The surface this nanobody covered on its target, a eukaryotic peptidylprolyl isomerase, was a pocket of aromatic and aliphatic side chains, edged by charged residues and loops with exposed backbone. All the structures here were predicted, and all outcomes were computed from their interfaces rather than measured.

The target sequence: MGVTVQQITPGNGQTYPKKGQVVVVHYTGTLENGQKFDSSRDRGQPFKFRIGHQEVIKGWDEGVAKMSIGERAILTCSPDYGYGAIGYPGVIPPNAKLIFDVELIKLE

The starting nanobody: QLQLVESGGGLVQAGGSLRLSCTASGSVYDMGWFRQGPGKEREFVAYILWENGNTYYADSVKGRFTISRDNAKNTLYLQMNSLKSEDTAVYYCAARESIVSTKRVWGKGTRVTVSS

Predicted structure:
Amino acid sequence: MGVTVQQITPGNGQTYPKKGQVVVVHYTGTLENGQKFDSSRDRGQPFKFRIGHQEVIKGWDEGVAKMSIGERAILTCSPDYGYGAIGYPGVIPPNAKLIFDVELIKLE
Amino acid sequence: QLQLVESGGGLVQAGGSLRLSCTASGSVYDMGWFRQGPGKEREFVAYILWENGNTYYADSVKGRFTISRDNAKNTLYLQMNSLKSEDTAVYYCAARESIVSTKRVWGKGTRVTVSS
Repeated sequence: MGVTVQQITPGNGQTYPKKGQVVVVHYTGTLENGQKFDSSRDRGQPFKFRIGHQEVIKGWDEGVAKMSIGERAILTCSPDYGYGAIGYPGVIPPNAKLIFDVELIKLE
Repeated sequence: QLQLVESGGGLVQAGGSLRLSCTASGSVYDMGWFRQGPGKEREFVAYILWENGNTYYADSVKGRFTISRDNAKNTLYLQMNSLKSEDTAVYYCAARESIVSTKRVWGKGTRVTVSS
């Protein structure tokens, strides 16, 4: 239960997001069966959010906070850290585990 | 900041039609329409997934309302036909920038009044 962070590429190991900072990421999200449901990389525009303020699903608020600048990692979010029993109609089924390939580009 | 600018509301007789428009200032994952009638909670009307164009409707509007988008103009439309008095509401354009966003960006709303 929760979120796990599996590093692919190390970041700088020193600069981690703090609550209230704006983080800039690229990501690709997939279901357990490998089906992609969203990607900022496909849009060609990084995604920004203010970490620790519930602007994003819980798995991201907690998981991205564990990444340093430049890191690329796989975040695996249990359903309650994602969209829970409700899901996202037409995209995320109920009780789905979510898998995100996330790159932490910078803090602003 | 993503901004949504709505237009098209007005007064219309029952059985008539209106078309609402909403232009977004940036990239969106989905866009949709919600409405709030007098003394009621805001309720879902319809939304569209921006990339593939797939649409979803509330049961109360199926067959009468059509949501669509124009990718080149970054504009969302709601064609409302066979309007009923119970469709009277402030209609809000809403958008999400990403699947992971928990908050929607909202427009100011446009009033639709259906008279008998």

Numbering runs sequentially along each chain, without an antibody scheme. At the start, binder residues 98 to 102 lay across the pocket, with Val100 against the target's Phe47, Val56, Ile57, Trp60 and Phe100. Several other binder side chains met the target loop from Tyr88 to Ile92.

The first trial put valine in place of the binder's Tyr29 and phenylalanine in place of Tyr56, and it ranked better, becoming the running best. Val29 gave up a hydrogen bond to the target's Phe37 backbone, while the ring at 56 shifted from target Gly90 to Pro89. A new bond from binder Ser98 to target Asp38 may have compensated.

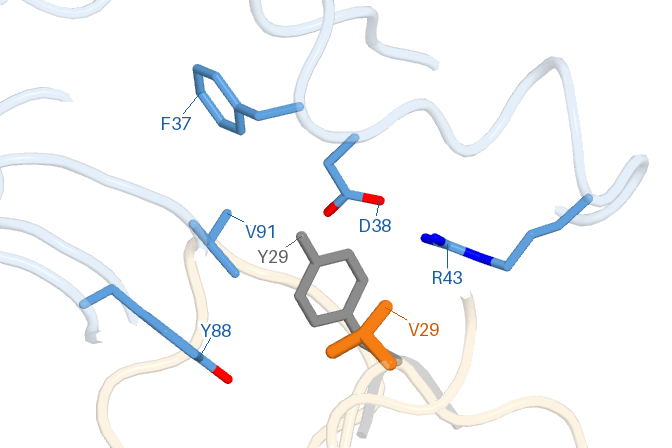
Valine (orange) in place of Tyr29 (gray), with target Phe37, Asp38 and Tyr88 (blue). Only one of the repeated predictions is pictured each time, with dashes for its possible hydrogen bonds; the discussion ignores those that don't recur across predictions.

Isoleucine in place of Val28, with leucine in place of Ser101, ranked worse. Position 28 made no lasting contact either way. Leu101 reached the target's Phe47, but binder Val100 lost its packing against target Ile57, possibly a poor exchange.

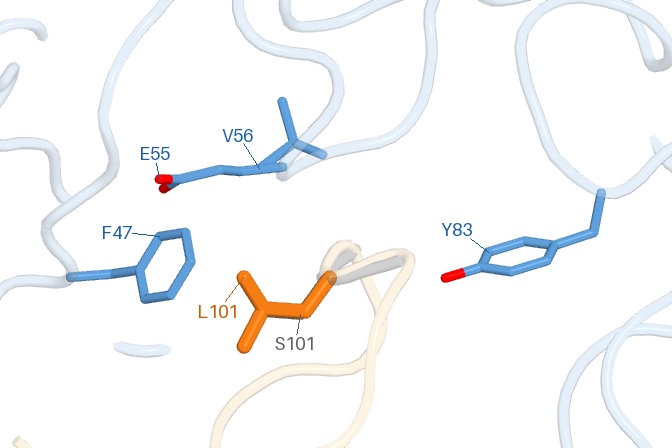
Leucine in place of Ser101, with target Phe47 and Tyr83.

With phenylalanine in place of Val29, leucine in place of Asp30 and tyrosine in place of Phe56, predicted affinity increased, and all three were kept. Phe29 rested against target Asp38 and Val91, where valine had only grazed the surface. Leu30 traded a hydrogen bond to target Tyr88 for packing, and Tyr56 returned to target Gly90. More nonpolar cover seemed to suit this loop.

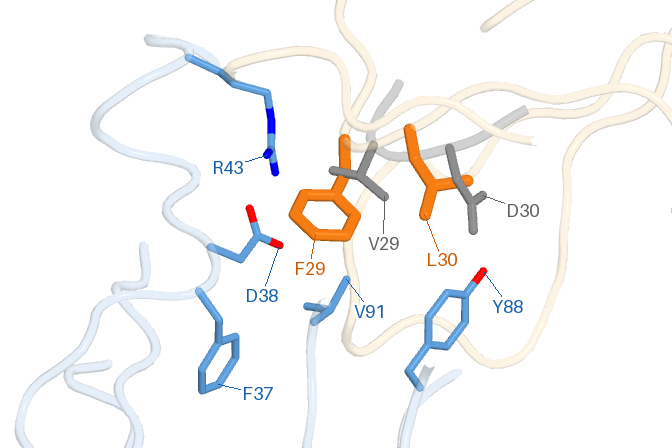
Phenylalanine in place of Val29 and leucine in place of Asp30, with target Asp38, Tyr88 and Val91.

Next came isoleucine in place of Val28, leucine in place of Ser101 and tyrosine in place of Arg104. The predicted effect was positive, and this became the running best. Leu101 again met target Phe47, and Tyr104 hydrogen-bonded to target Tyr88, which arginine had hardly reached. The first two mutations had ranked worse before, but the background had since changed, so tyrosine could not take sole credit.

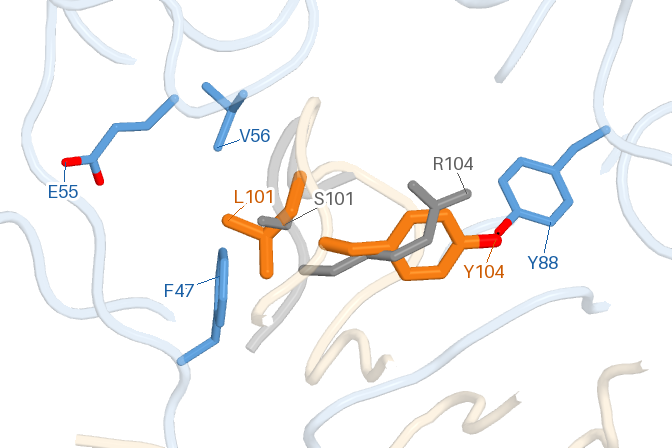
Leucine in place of Ser101 and tyrosine in place of Arg104, with target Phe47 and Tyr88.

Histidine in place of Phe29, serine in place of Glu97 and valine in place of Thr102 ranked far worse. Valine has threonine's shape without its hydroxyl, and the side-chain bonds to the target's Gln54 and Glu55 backbone disappeared. His29 bonded to target Asp38 but left Val91, and Ser97 lost contact with target Phe47.

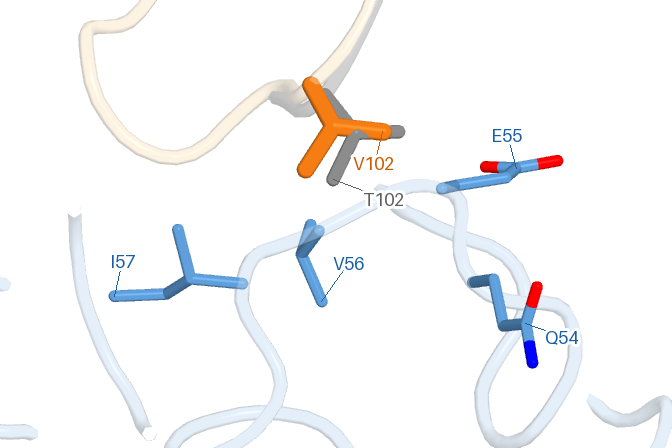
Valine in place of Thr102, with target Gln54 and Glu55.

Aspartate in place of Leu30, tryptophan in place of Ile99 and asparagine in place of Leu101 were predicted to weaken binding greatly. The binder could not be placed reliably, leaving no contacts to compare. Ile99 had been surrounded by target Phe37, Tyr83 and Tyr88, perhaps too closely for tryptophan to fit.

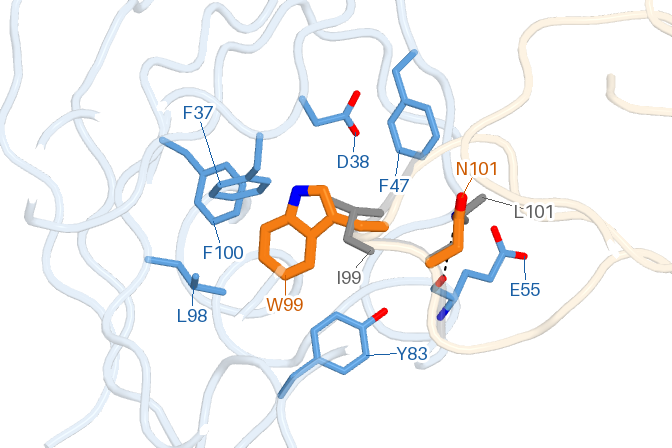
Tryptophan in place of Ile99 and asparagine in place of Leu101, with target Phe37, Phe47 and Tyr83.

A trial of glycine in place of Ser27 and isoleucine in place of Leu101 decreased predicted affinity. Glycine lost serine's hydrogen bond to target Arg43. Ile101 kept leucine's contacts, although binder Glu97 came away from target Phe47.

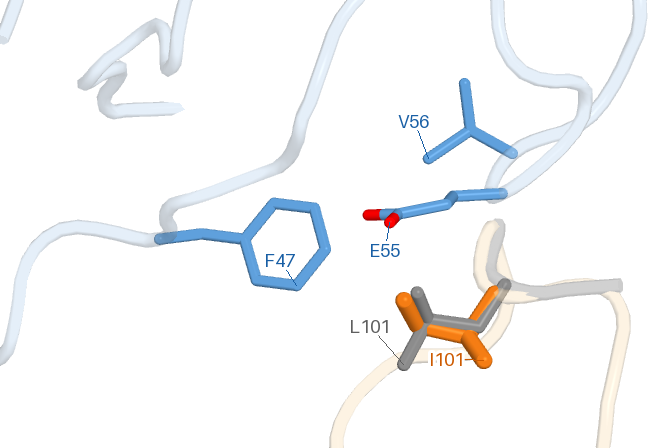
Isoleucine in place of Leu101, with target Phe47, Glu55 and Val56.

For arginine in place of Leu30 and leucine in place of Val100, the predicted effect was strongly negative. Both actually added contacts, Arg30 bonding to target Tyr88 and Leu100 reaching target Tyr27. However, binder Tyr47 and Tyr56 lost contacts with target Tyr88 and Gly90, so the larger side chains may have unseated that edge.

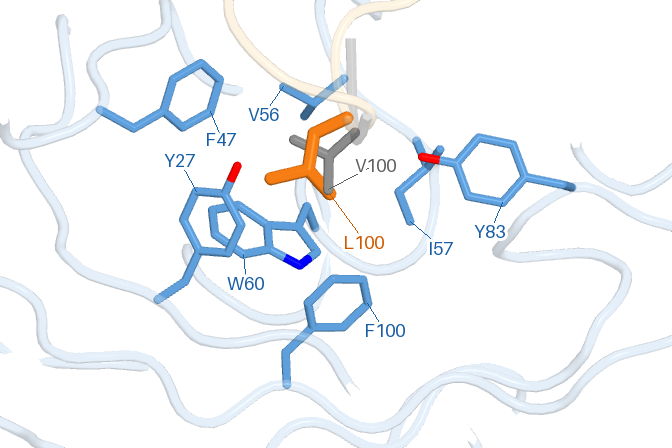
Leucine in place of Val100, with target Tyr27, Trp60 and Phe100.

Alanine in place of Leu30, serine in place of Asn52 and lysine in place of Arg96 were together predicted to be harmful. Position 52 stayed off the interface. Leu30 and Arg96 had both leaned on target Tyr88, which their replacements only brushed, a plausible source of the loss.

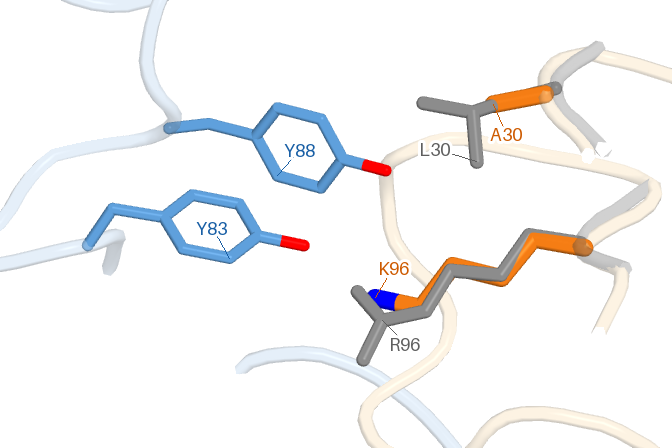
Lysine in place of Arg96 and alanine in place of Leu30, with target Tyr83 and Tyr88.

With methionine in place of Tyr47 and asparagine in place of Val100, predicted affinity decreased sharply. Met47 lacked tyrosine's bond to the target's Pro89 backbone. Asn100 kept its backbone bond but lost packing against target Phe47 and Ile57, and burying an amide in this greasy pocket was probably costly.

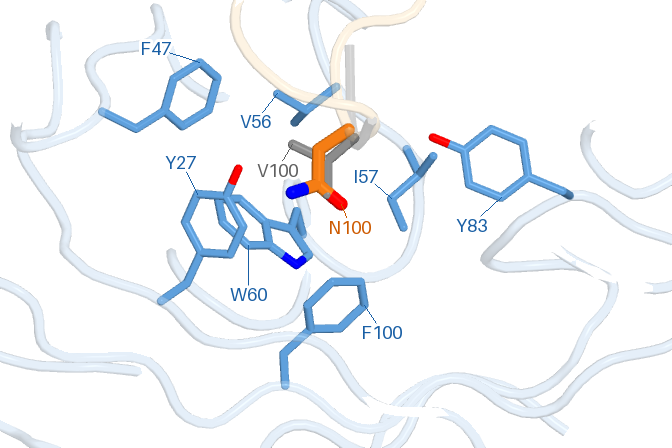
Asparagine in place of Val100, with target Phe47, Ile57 and Trp60.

Tyrosine in place of Leu49, serine in place of Tyr56 and leucine in place of Ser98 ranked far worse. No dependable complex emerged to explain why. The old residues had touched target Pro89 through Val91 and, in Ser98's case, given target Tyr27 a hydrogen bond that leucine's side chain cannot make.

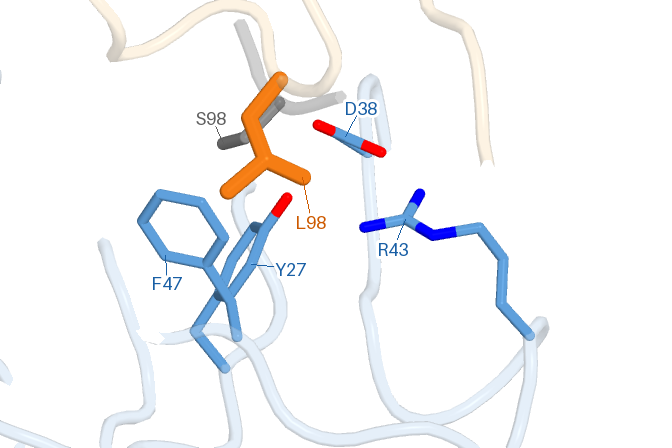
Leucine in place of Ser98, with target Tyr27 and Phe47.

Lysine in place of Arg96, this time with valine in place of Ile99, was predicted to strengthen binding, and both were carried forward. Lys96 hydrogen-bonded to target Tyr88, which it had not done alongside Ala30. Val99 shed packing against target Tyr83 and Val91 but kept its backbone bonds to Asp38 and Tyr83. The new bond may have outweighed the lost packing, though neither mutation was tested alone.

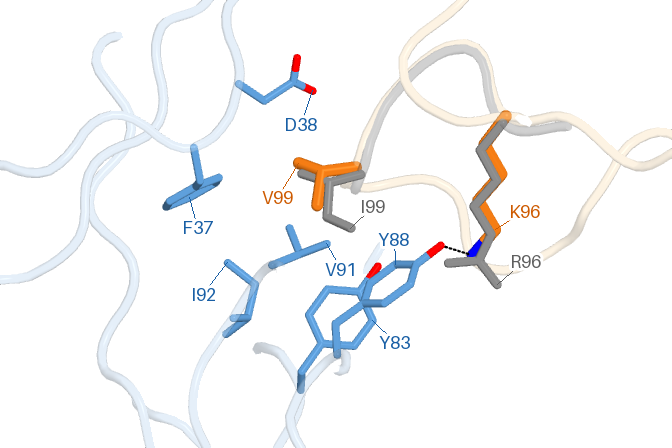
Valine in place of Ile99 and lysine in place of Arg96, with target Asp38, Tyr83 and Tyr88.

Histidine in place of Glu51 and aspartate in place of Thr102 had a negative predicted effect. His51 removed an acidic group near target Asp42, which should have eased repulsion. But Asp102 lost all of threonine's side-chain contacts and brought its own negative charge beside target Glu55, likely the greater cost.

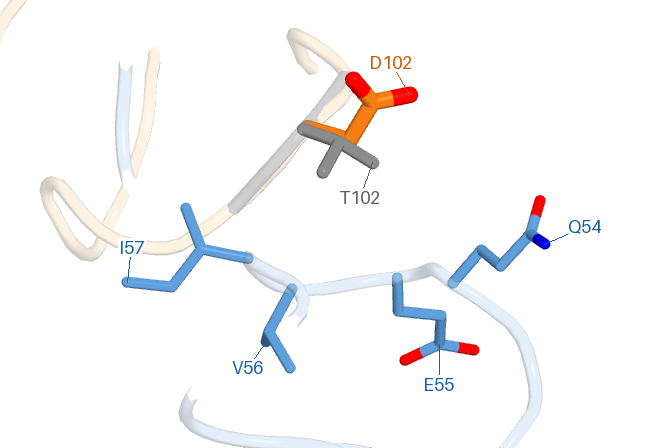
Aspartate in place of Thr102, with target Gln54, Glu55 and Val56.

Valine in place of Ser27, leucine in place of Tyr47 and arginine in place of Ser98 were predicted to be very harmful. The binding geometry was too uncertain to read. Each mutation removed a hydroxyl, and the old side chains had bonded to target Arg43, Pro89 and Tyr27, respectively.

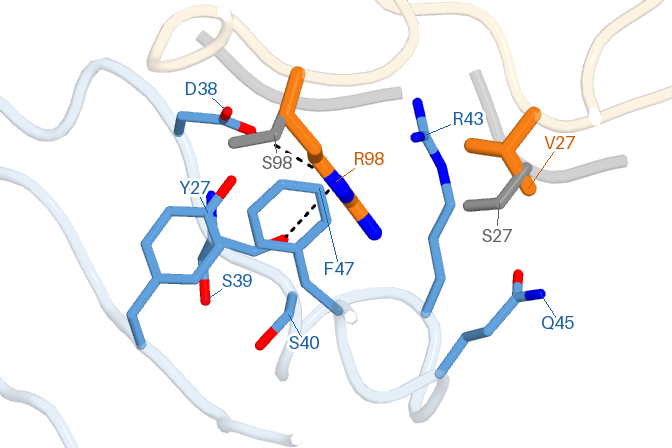
Arginine in place of Ser98 and valine in place of Ser27, with target Tyr27, Arg43 and Gln45.

Pairing tyrosine in place of Glu97 with tryptophan in place of Ser98 ranked far worse. Trp98 spread across target Tyr27, Ser40, Arg43 and Phe47, but serine's hydrogen bond was gone. Tyr97 lost target Phe47, and binder Val100 lost target Val56, suggesting that the bulk disturbed the loop's seating.

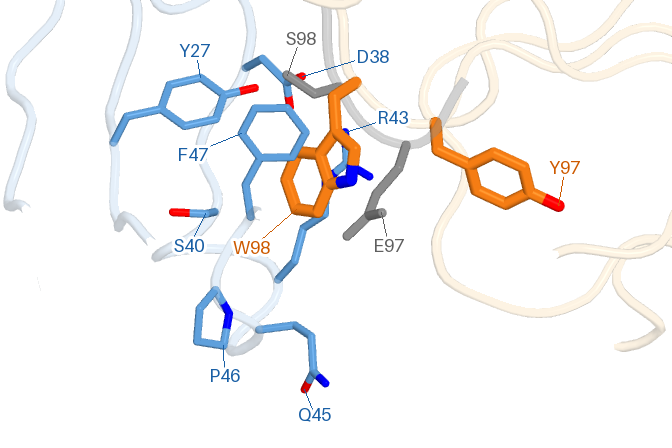
Tryptophan in place of Ser98 and tyrosine in place of Glu97, with target Tyr27, Arg43 and Phe47.

Tyrosine in place of both Lys96 and Ser98, plus phenylalanine in place of Thr102, decreased predicted affinity steeply. The prediction gave no trustworthy arrangement of the chains. Large rings may not have fitted where slimmer side chains had hydrogen-bonded to the target.

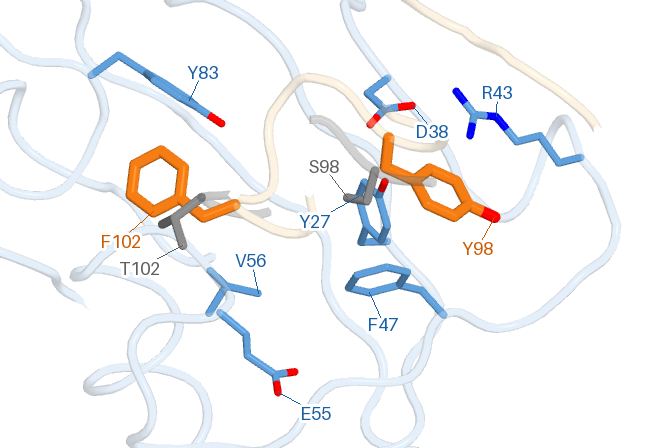
Phenylalanine in place of Thr102 and tyrosine in place of Ser98, with target Tyr27, Phe47 and Glu55.

Tyrosine in place of Phe29 and arginine in place of Tyr104, both starting residues, were predicted to weaken binding greatly. Tyr29 regained its bond to the target's Phe37 backbone, and position 104 only skimmed target Tyr88 before and after. Binder Lys96 lost its bond to that tyrosine, but the contacts did not fully explain so large a drop.

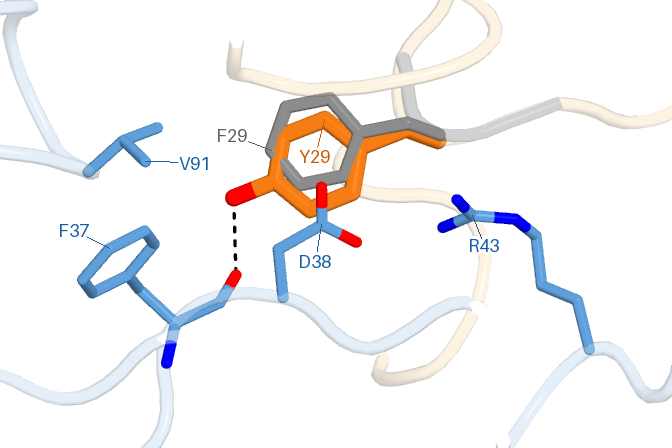
Tyrosine in place of Phe29, with target Phe37, Asp38 and Val91.

Lysine in place of Phe29, valine in place of Ser98 and asparagine in place of Leu101 ranked far worse. Lys29 formed a salt bridge with target Asp38 but sat near the positively charged target Arg43, which lost its bonds to binder Ser27 and Glu97. Val98 could not bond to target Tyr27, and Asn101 exchanged packing on target Phe47 for a bond to the Glu55 backbone.

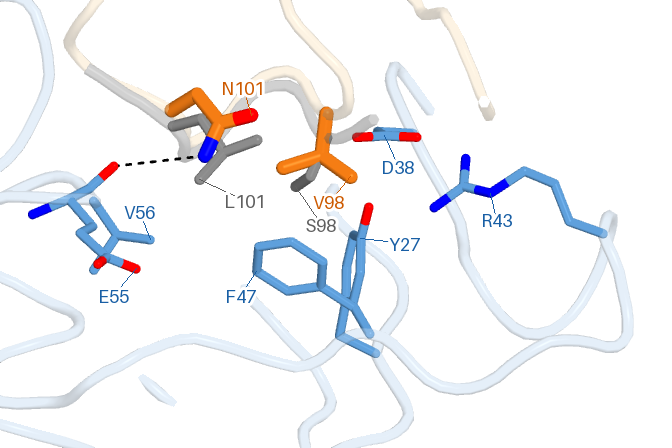
Asparagine in place of Leu101 and valine in place of Ser98, with target Tyr27, Phe47 and Glu55.

Glycine in place of both Ser27 and Leu101 was predicted to be harmful. Each glycine made a backbone hydrogen bond, but the side-chain contacts with target Arg43, Gln45 and Phe47 vanished. Added flexibility may also have hurt.

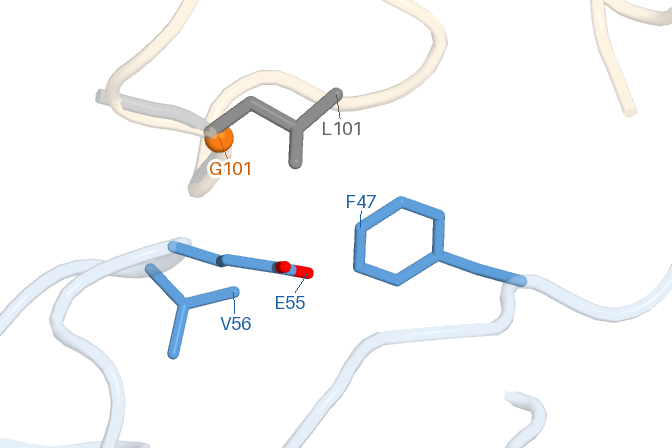
Glycine in place of Leu101, with target Phe47, Glu55 and Val56.

The overall best came from the twelfth trial and ranked far better than the start, with a confidently predicted interface. It carried Ile28, Phe29, Leu30, Lys96, Val99, Leu101 and Tyr104.

Its sequence: QLQLVESGGGLVQAGGSLRLSCTASGSIFLMGWFRQGPGKEREFVAYILWENGNTYYADSVKGRFTISRDNAKNTLYLQMNSLKSEDTAVYYCAAKESVVLTKYVWGKGTRVTVSS

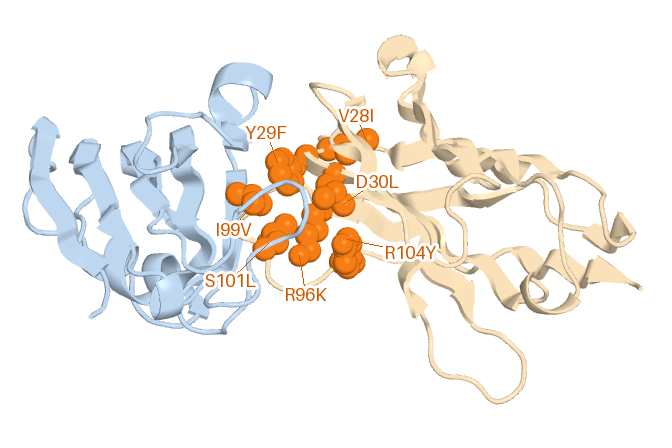
The final complex, with the target pale blue, the binder pale orange and side chains that differ from the start as orange spheres.

For this target, the predictions favored a compact binder loop anchored by backbone hydrogen bonds, with valines at 99 and 100 and leucine at 101 against target Phe47. On either side they favored small hydroxyl residues: Ser98 for target Tyr27, and Thr102 for the target's Gln54 and Glu55 backbone. Around the rim, the preferred combination had Phe29 over target Asp38 and Val91, hydrophobic Leu30 and hydrogen-bonding Lys96 at target Tyr88 with binder Tyr104 nearby, and the hydroxyls of binder Ser27 and Tyr47 intact.

Because mutations always came in groups, the warnings are inferences. The predictions disfavored designs with anything larger than serine at binder position 98, tryptophan at 99, a larger or polar residue at 100, or no hydroxyl at 102, as well as those that brought charge back to 30 or added it at 29. Several of those designs gained contacts locally and still ranked far worse.